# Reading a nanobody's interface with mgp4, one mutation at a time

The target is GTPase activating protein homolog 4 (mgp4) from Dictyostelium discoideum, or possibly one domain of it. The site on it combines a loop with neighbouring helices that carry both charged and nonpolar side chains.

Target sequence: IPIEEIMFKQKSKFPNLDIPYILVLLVNLIKKLDNGMGMKTEGIFRIPGHTSEVNALKKLINEQGEYQFPPDLYSIHPIASLLKLWLREMPQPLIPNYVYDKSLECQSIEEFIVFFKFLPASNQKIITYLAGFLNELVQPDNVVTSKMNLDNVAMVFAPSFLRCDSQDMILANVDREKTLVKLIIEGYLKLS

Starting nanobody: EVQLVESGGGLVQPGGSLRLSCAASGFTFDDWAMGWFRQAPGQEREFVAYITWDSGETSYSDSAKGRFTISRDNAKNTVYLQMNSLKPEDTGVYFCAAARDHYTTGDFYDHWGQGTQVTVSS

Predicted starting complex, target first:
């Protein structure tokens, strides 16, 4: 469902939250699990969660309305997979198609900001939140154990931020999309 | 130019086996998840199996579990589907596909082969 509808439906329970609660839930779980060491998990966001576990988490979250489930139901990989999948399944990408080509031309975070500040408010807040999380994820203290550096993270998250709607440009744009996501992660402080 | 070329299809009797191959070129094969999908006449394309880029994780549809095995050889840029205990219901065109993440939904796969026909008939 669209972001606007999600924000409308959650307003009664979370009136002060300006991004979808599921994102906050999944990010917080990643940070808290494994005695606070979740972001150091080897291959995080690269190693897939088992499809059955991802689907079970998705069903639990959708059915309960409250995003609480037993810790022994899940590990880091299904949660990481669900975060990427949830973003991918949104009707419109975080970086909307109408700015897709312009966004790939950016050589700096400042160039991205030119059109970023005209995106819907929800998109701006979600992108900023995720960029901050991903910036923390790629800090050297985490990377030494996780083996997921900035390049790796930008590559696996690009489909969660952007969607190429031209079949013949998909391959040509893979590295450009990665480069843009790297800029966003590195420059996230300037987004706020 | 991205190419995914399937081979190994054919006519087989129920209970038989086939090994499908998909040769990939024109992209960095090691960085992509690979999947097999199938389409029977008059039906929508359905997920069969995927394998991740690090050869670590596989997933199968319910109809494929226990009978089919997906594998990949990154040195040869090739993904395989070993199909055992074939049934008439397995008849269809089998497609190889590539995606940037591990999906069971065909809409999320970026590159597709032309398909190879598998017919299971007595």
């Amino acid at each position: 469902i669209p972001i606007e509808e999600i924000m409308f439906k959650q307003k009664s329970k979370f009136p002060n939250l300006d991004i979808p609660y599921i994102l906050v839930l999944l990010v917080n779980l990643i940070k808290k699990l494994d005695n606070g060491m979740g972001m150091k998990t080897e291959g995080i966001f690269r190693i897939p969660g088992h499809t059955s576990e991802v689907n079970a988490l998705k069903k639990l979250i959708n059915e309960q309305g409250e995003y609480q489930f037993p810790p022994d139901l899940y590990s880091i990989h299904p949660i990481a997979s669900l975060l990427k999948l949830w973003l991918r399944e949104m009707p419109q990408p975080l970086i909307p198609n109408y700015v897709y080509d312009k966004s790939l031309e950016c050589q700096s975070i400042e160039e991205f900001i030119v059109f970023f500040k005209f995106l819907p408010a929800s998109n701006q807040k979600i992108i900023t939140y995720l960029a901050g999380f991903l910036n923390e994820l790629v800090q050297p203290d985490n990377v030494v154990t996780s083996k997921m550096n900035l390049d790796n993270v930008a590559m696996v998250f690009a489909p969660s931020f952007l969607r190429c709607d031209s079949q013949d440009m998909i391959l040509a744009n893979v590295d450009r999309e990665k480069t843009l996501v790297k800029l966003i992660i590195e420059g996230y402080l300037k987004l706020s | 130019e991205v190419q995914l070329v399937e081979s190994g299809g054919g006519l087989v009797q129920p209970g038989g086996s086939l090994r499908l191959s998909c040769a990939a070129s024109g992209f960095t094969f090691d960085d992509w998840a690979m999947g097999w999908f199938r389409q029977a006449p008059g039906q929508e394309r359905e997920f069969v199996a995927y394998i991740t880029w690090d050869s670590g994780e596989t997933s199968y549809s319910d109809s494929a579990k226990g009978r089919f095995t997906i594998s990949r050889d990154n040195a040869k840029n090739t993904v395989y589907l070993q199909m055992n205990s074939l049934k008439p219901e397995d008849t269809g065109v089998y497609f190889c596909a590539a995606a940037r993440d591990h999906y069971t939904t065909g809409d999320f796969y970026d590159h597709w082969g032309q398909g190879t026909q598998v017919t299971v008939s007595s």

Numbering runs sequentially along each chain and follows no antibody scheme. The target's loop spans F45 to H50 and leads into T51, while its helices supply residues such as S81, K84, R88, I170, L171 and E177.

Every structure here, and every effect on binding, is a computed prediction rather than a measurement. Each variant is compared with the baseline, the best design up to that point.

## W53R

Does the nanobody bind better with W53R? No, its predicted binding is about the same, and the starting design remains the baseline.

W53, in CDR2, rests against the target's R46. Arginine only grazes R46, M155 and V156. Elsewhere, the binder's H102 loses its hydrogen bond to target S81, and its H111 loses packing against target I170. The contacts do not explain why these losses cost so little.

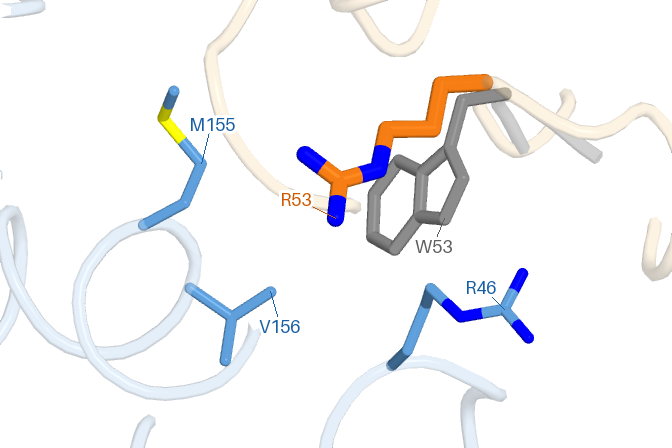
W53R beside target R46, M155 and V156, with the old side chain gray, the new one orange and target residues blue. The close-ups each come from a single predicted structure, whose polar contacts are dashed; a bond that most other predictions lack is treated as absent in the text.

## H102E

Does H102E reduce affinity? Yes, modelled affinity falls, so histidine stays.

H102, in CDR3, lies against the target's P48 and hydrogen-bonds to its S81. With glutamate, the binder has no reliably predicted placement. A flexible, charged side chain is probably a poor substitute for a ring lying against proline.

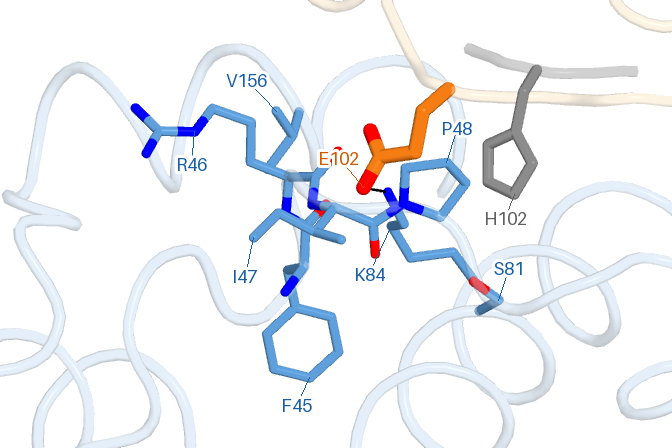
H102E among target residues including P48, S81 and K84.

## W53Y

Does W53Y weaken or strengthen the grip? It is predicted to weaken it, and the mutation is set aside.

Tyrosine keeps an aromatic ring where tryptophan meets the target's R46, yet the binding geometry becomes uncertain. Since arginine is tolerated at this CDR2 position, a simple need for a large ring cannot explain the result.

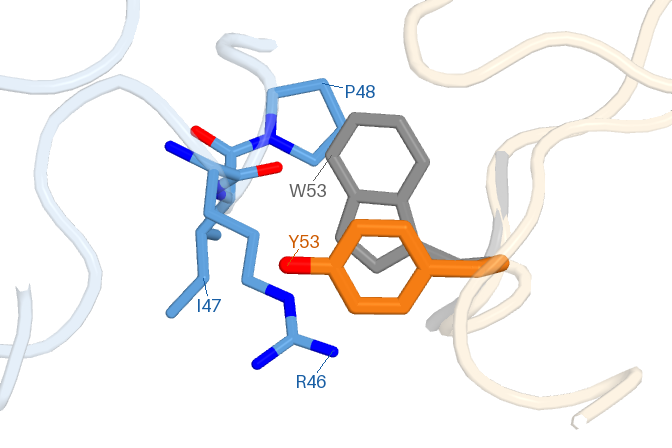
W53Y near target R46, I47 and P48, with the old binder laid onto the new pose.

## H102Y

Is binding better with H102Y? Yes, it is predicted to be far better, and this variant becomes the baseline.

Tyrosine preserves histidine's contact with target P48 and its hydrogen bond to S81, and it also packs against S81. In CDR2, the binder's W53 gains contact with target V156. The longer, hydroxyl-tipped ring plausibly fills this space more fully while still giving the serine a polar partner.

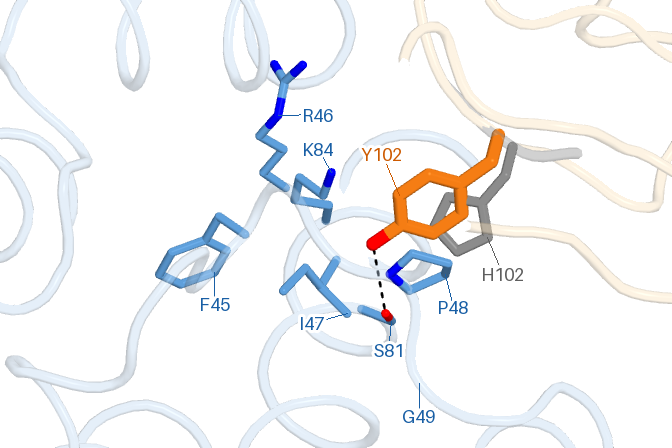
H102Y with target residues F45 to G49, S81 and K84.

## Y50H

Does Y50H lower affinity? Yes, computed affinity drops sharply, so the baseline keeps Y50.

This CDR2 tyrosine hydrogen-bonds to target T51 in the starting design, but in the current baseline it leans on target P48. Histidine leaves the complex without a dependable pose. Its smaller, more polar ring may cover the proline less well.

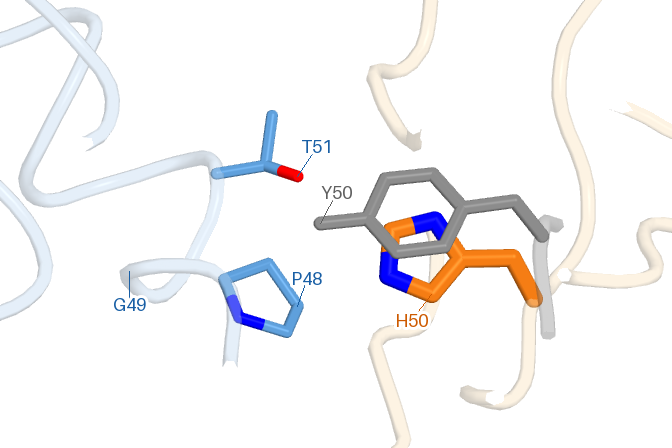
Y50H beside target P48, G49 and T51.

## D110K

Does D110K loosen or tighten the binder's hold? It loosens the predicted hold greatly and is not carried forward.

D110, in CDR3, touches the target's I170 and makes a backbone hydrogen bond to its Q167. Lysine could in principle keep a backbone bond, so the reversed charge or longer side chain is the likelier problem. The variant's placement is too uncertain to say which.

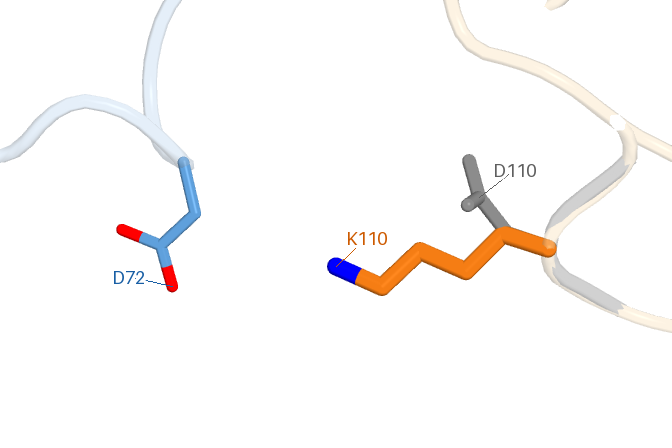
D110K with target D72, the old binder superimposed on the new pose.

## S59D

Does the nanobody bind better with S59D? Yes, predicted binding improves, and S59D joins H102Y in the baseline.

S59, in CDR2, already hydrogen-bonds to the target's T51. Aspartate bonds to both the side chain and the backbone of T51, and packs against it too. A carboxylate can accept hydrogen bonds from a hydroxyl and a backbone amide together, which likely suits this junction of loop and helix.

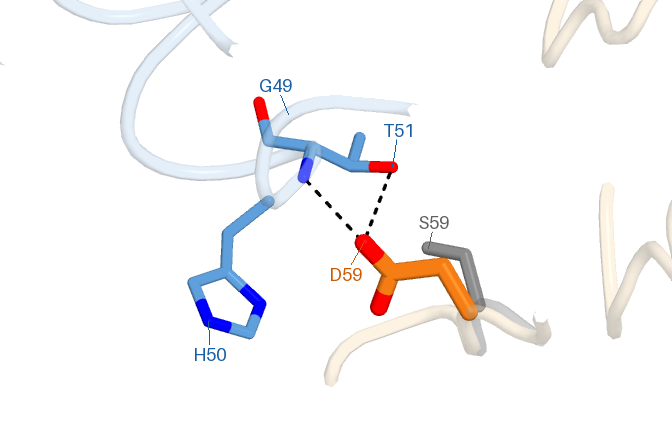
S59D beside target G49, H50 and T51.

## T104N

Does T104N cost affinity? Yes, the predicted loss is large, and threonine is retained.

T104, in CDR3, also sits against the target's T51. With asparagine, no trustworthy arrangement of the complex emerges. Both residues are small and polar, but threonine has a methyl group and a branched shape, and the fit may depend on those.

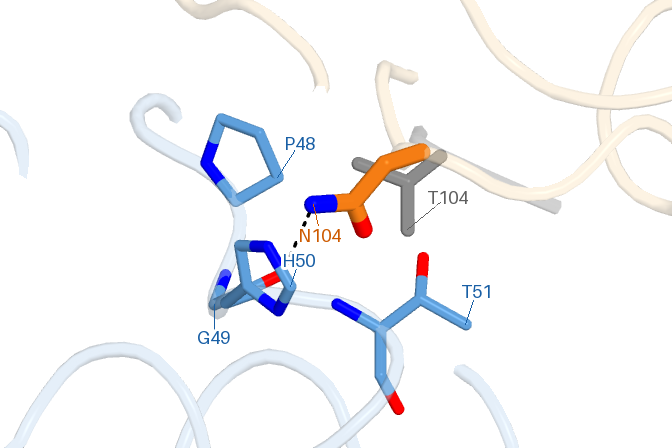
T104N near target P48 to T51, with the old binder overlaid on the new pose.

## Y102I

Is the grip weaker or stronger with Y102I? The modelled grip is far weaker, so tyrosine stays.

In this baseline, Y102 packs against target P48 and S81 and hydrogen-bonds to S81 and K84. Isoleucine has neither a flat ring nor a hydrogen-bonding side chain, and the binder can no longer be placed with confidence. Nonpolar bulk alone appears insufficient here.

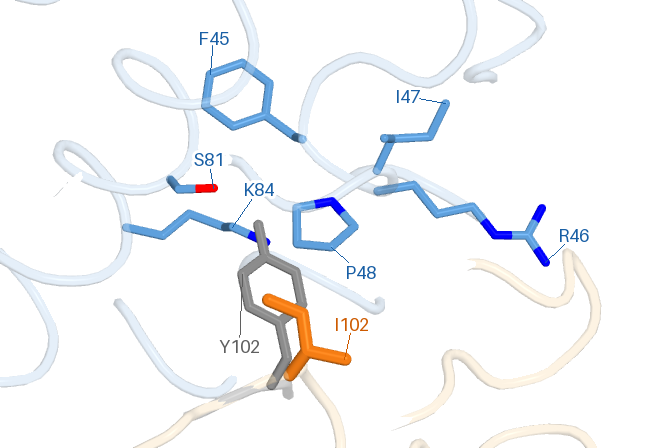
Y102I among target residues including P48, S81 and K84.

## Y50V

Does Y50V improve binding? No, predicted binding is far worse, and the baseline is unchanged.

Where tyrosine reaches target P48, valine makes no consistent contact. The binder's T52 also loses P48, its Y102 loses the hydrogen bond to target S81, and its D59 loses one to target T51. New contacts, from D59 to target P48 and H50 and from binder W32 to target I170, do not compensate. Together with Y50H, this suggests that tyrosine's reach helps seat its neighbours on the loop.

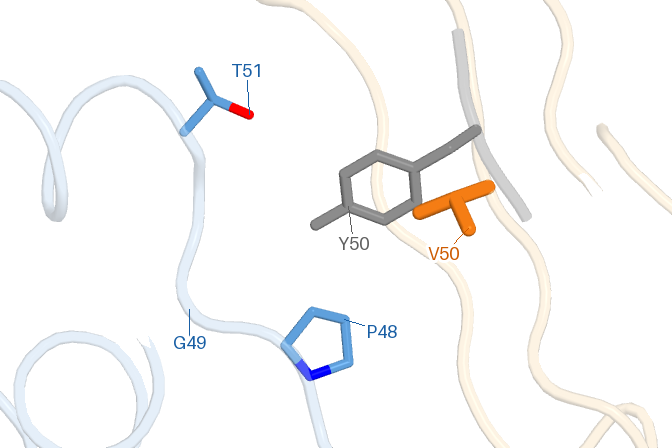
Y50V beside target P48, G49 and T51.

## H111Y

Does H111Y reduce affinity? No, it raises the computed affinity, and the baseline becomes S59D/H102Y/H111Y.

H111, in CDR3, only brushes the target's Q167, I170 and L171. Tyrosine settles against I170 and L171, whose nonpolar side chains probably favor its larger ring. The gain comes even though the binder's Y102 loses its hydrogen bond to target K84.

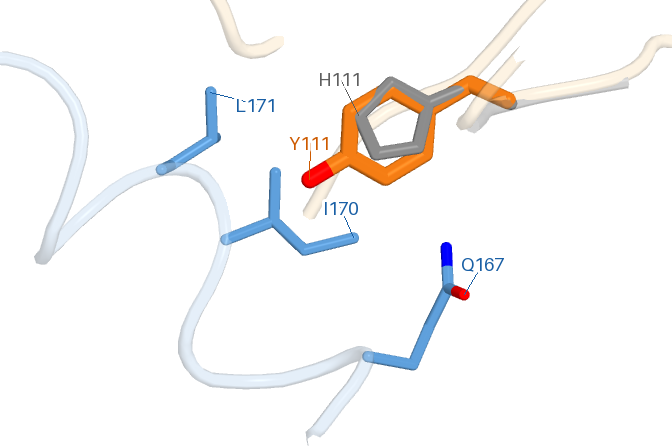
H111Y beside target Q167, I170 and L171.

## D59S

Does D59S weaken or strengthen the hold? It weakens the predicted hold, so aspartate remains.

Serine keeps a hydrogen bond to target T51 but gives up the one to its backbone. Packing also lapses between binder V2, Y102 and T104 and target L171, S81 and T51, respectively, although binder W53 gains target M155 and Y102 regains K84. The reversal agrees with S59D and supports the inference that the backbone bond matters.

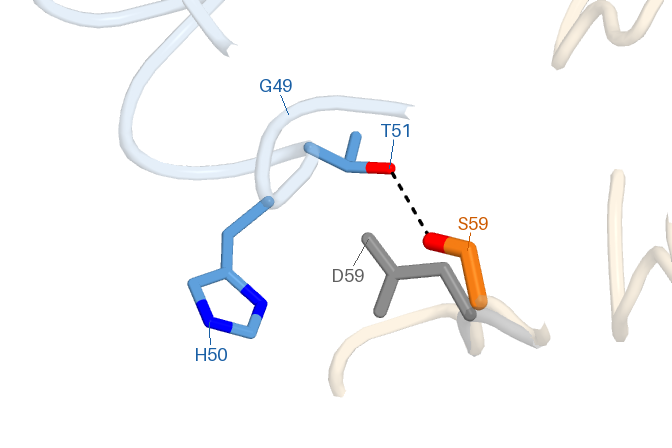
D59S beside target G49, H50 and T51.

## F27N

Is binding better with F27N? No, it is predicted to be about the same, and the baseline keeps phenylalanine.

Either residue at this CDR1 position lies against target L171, so the ring seems dispensable. Other contacts shift: the binder's W53 loses packing with target R46 and V156, while its D54, D59 and R100 gain packing with target R46, T51 and P159, respectively.

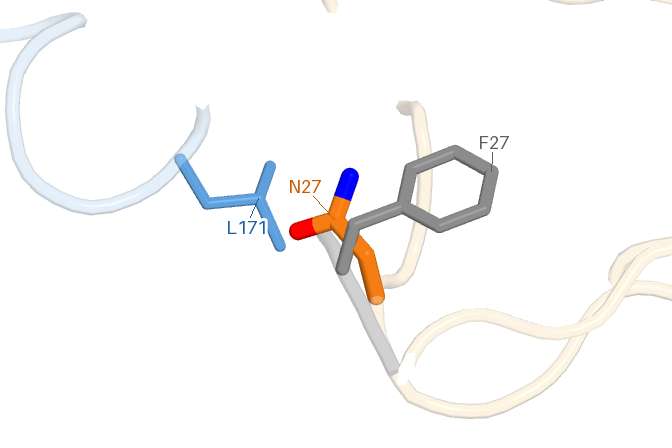
F27N beside target L171.

## Y102T

Does Y102T lower affinity? Yes, expected affinity falls, and the mutation is not kept.

Threonine only skims target P48 and loses tyrosine's contacts with S81. The binder's W53 and Y103 also lose packing with target V156 and R88, respectively. Gains from binder Y50 and D59 to target T51, and from binder R100 to target P159, do not make up the difference. A hydroxyl apparently needs the ring's reach to be useful here.

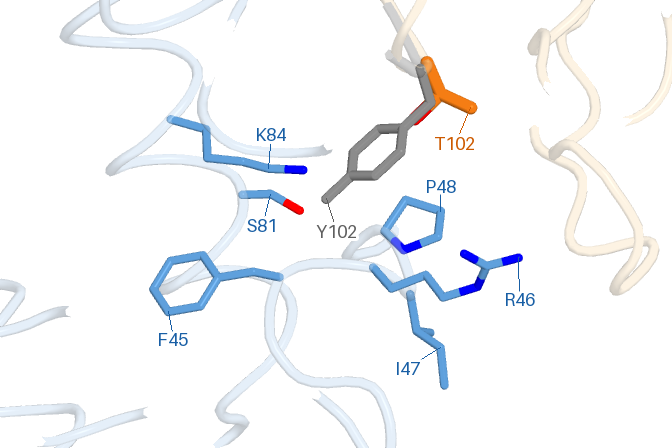
Y102T among target residues including P48, S81 and K84.

## S59D/H102Y/H111Y

The best design of the series carries S59D/H102Y/H111Y. It is predicted to bind far better than the start, with a confidently modelled interface.

Final nanobody: EVQLVESGGGLVQPGGSLRLSCAASGFTFDDWAMGWFRQAPGQEREFVAYITWDSGETDYSDSAKGRFTISRDNAKNTVYLQMNSLKPEDTGVYFCAAARDYYTTGDFYDYWGQGTQVTVSS

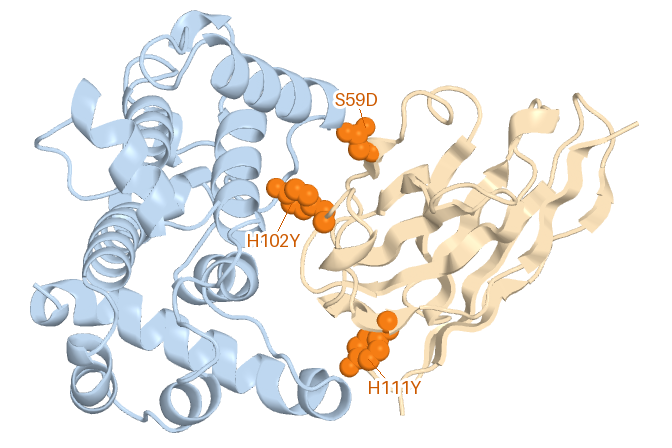
The whole final complex, with the target pale blue, the binder pale orange and the side chains that differ from the start as orange spheres.

What, then, does this target want from a binder? Around its P48, the predictions favor tyrosines at binder positions 50 and 102, the latter also reaching target S81. At target T51 they favor aspartate at 59 for hydrogen bonding and threonine at 104 for packing. Along target Q167 to L171, they favor keeping D110 and placing tyrosine at 111.

In the final model, binder D54, R100 and D101 form salt bridges with target R46, E177 and K84, respectively, and binder Y103 and F108 rest on target R88, though no variant tests these positions. Position 27 tolerates asparagine, and position 53 tolerates arginine in the starting design.

The predictions argue against tyrosine at 53, lysine at 110, asparagine at 104 and a return to serine at 59. Most consistently, they disfavor shrinking Y50 or removing the ring at 102.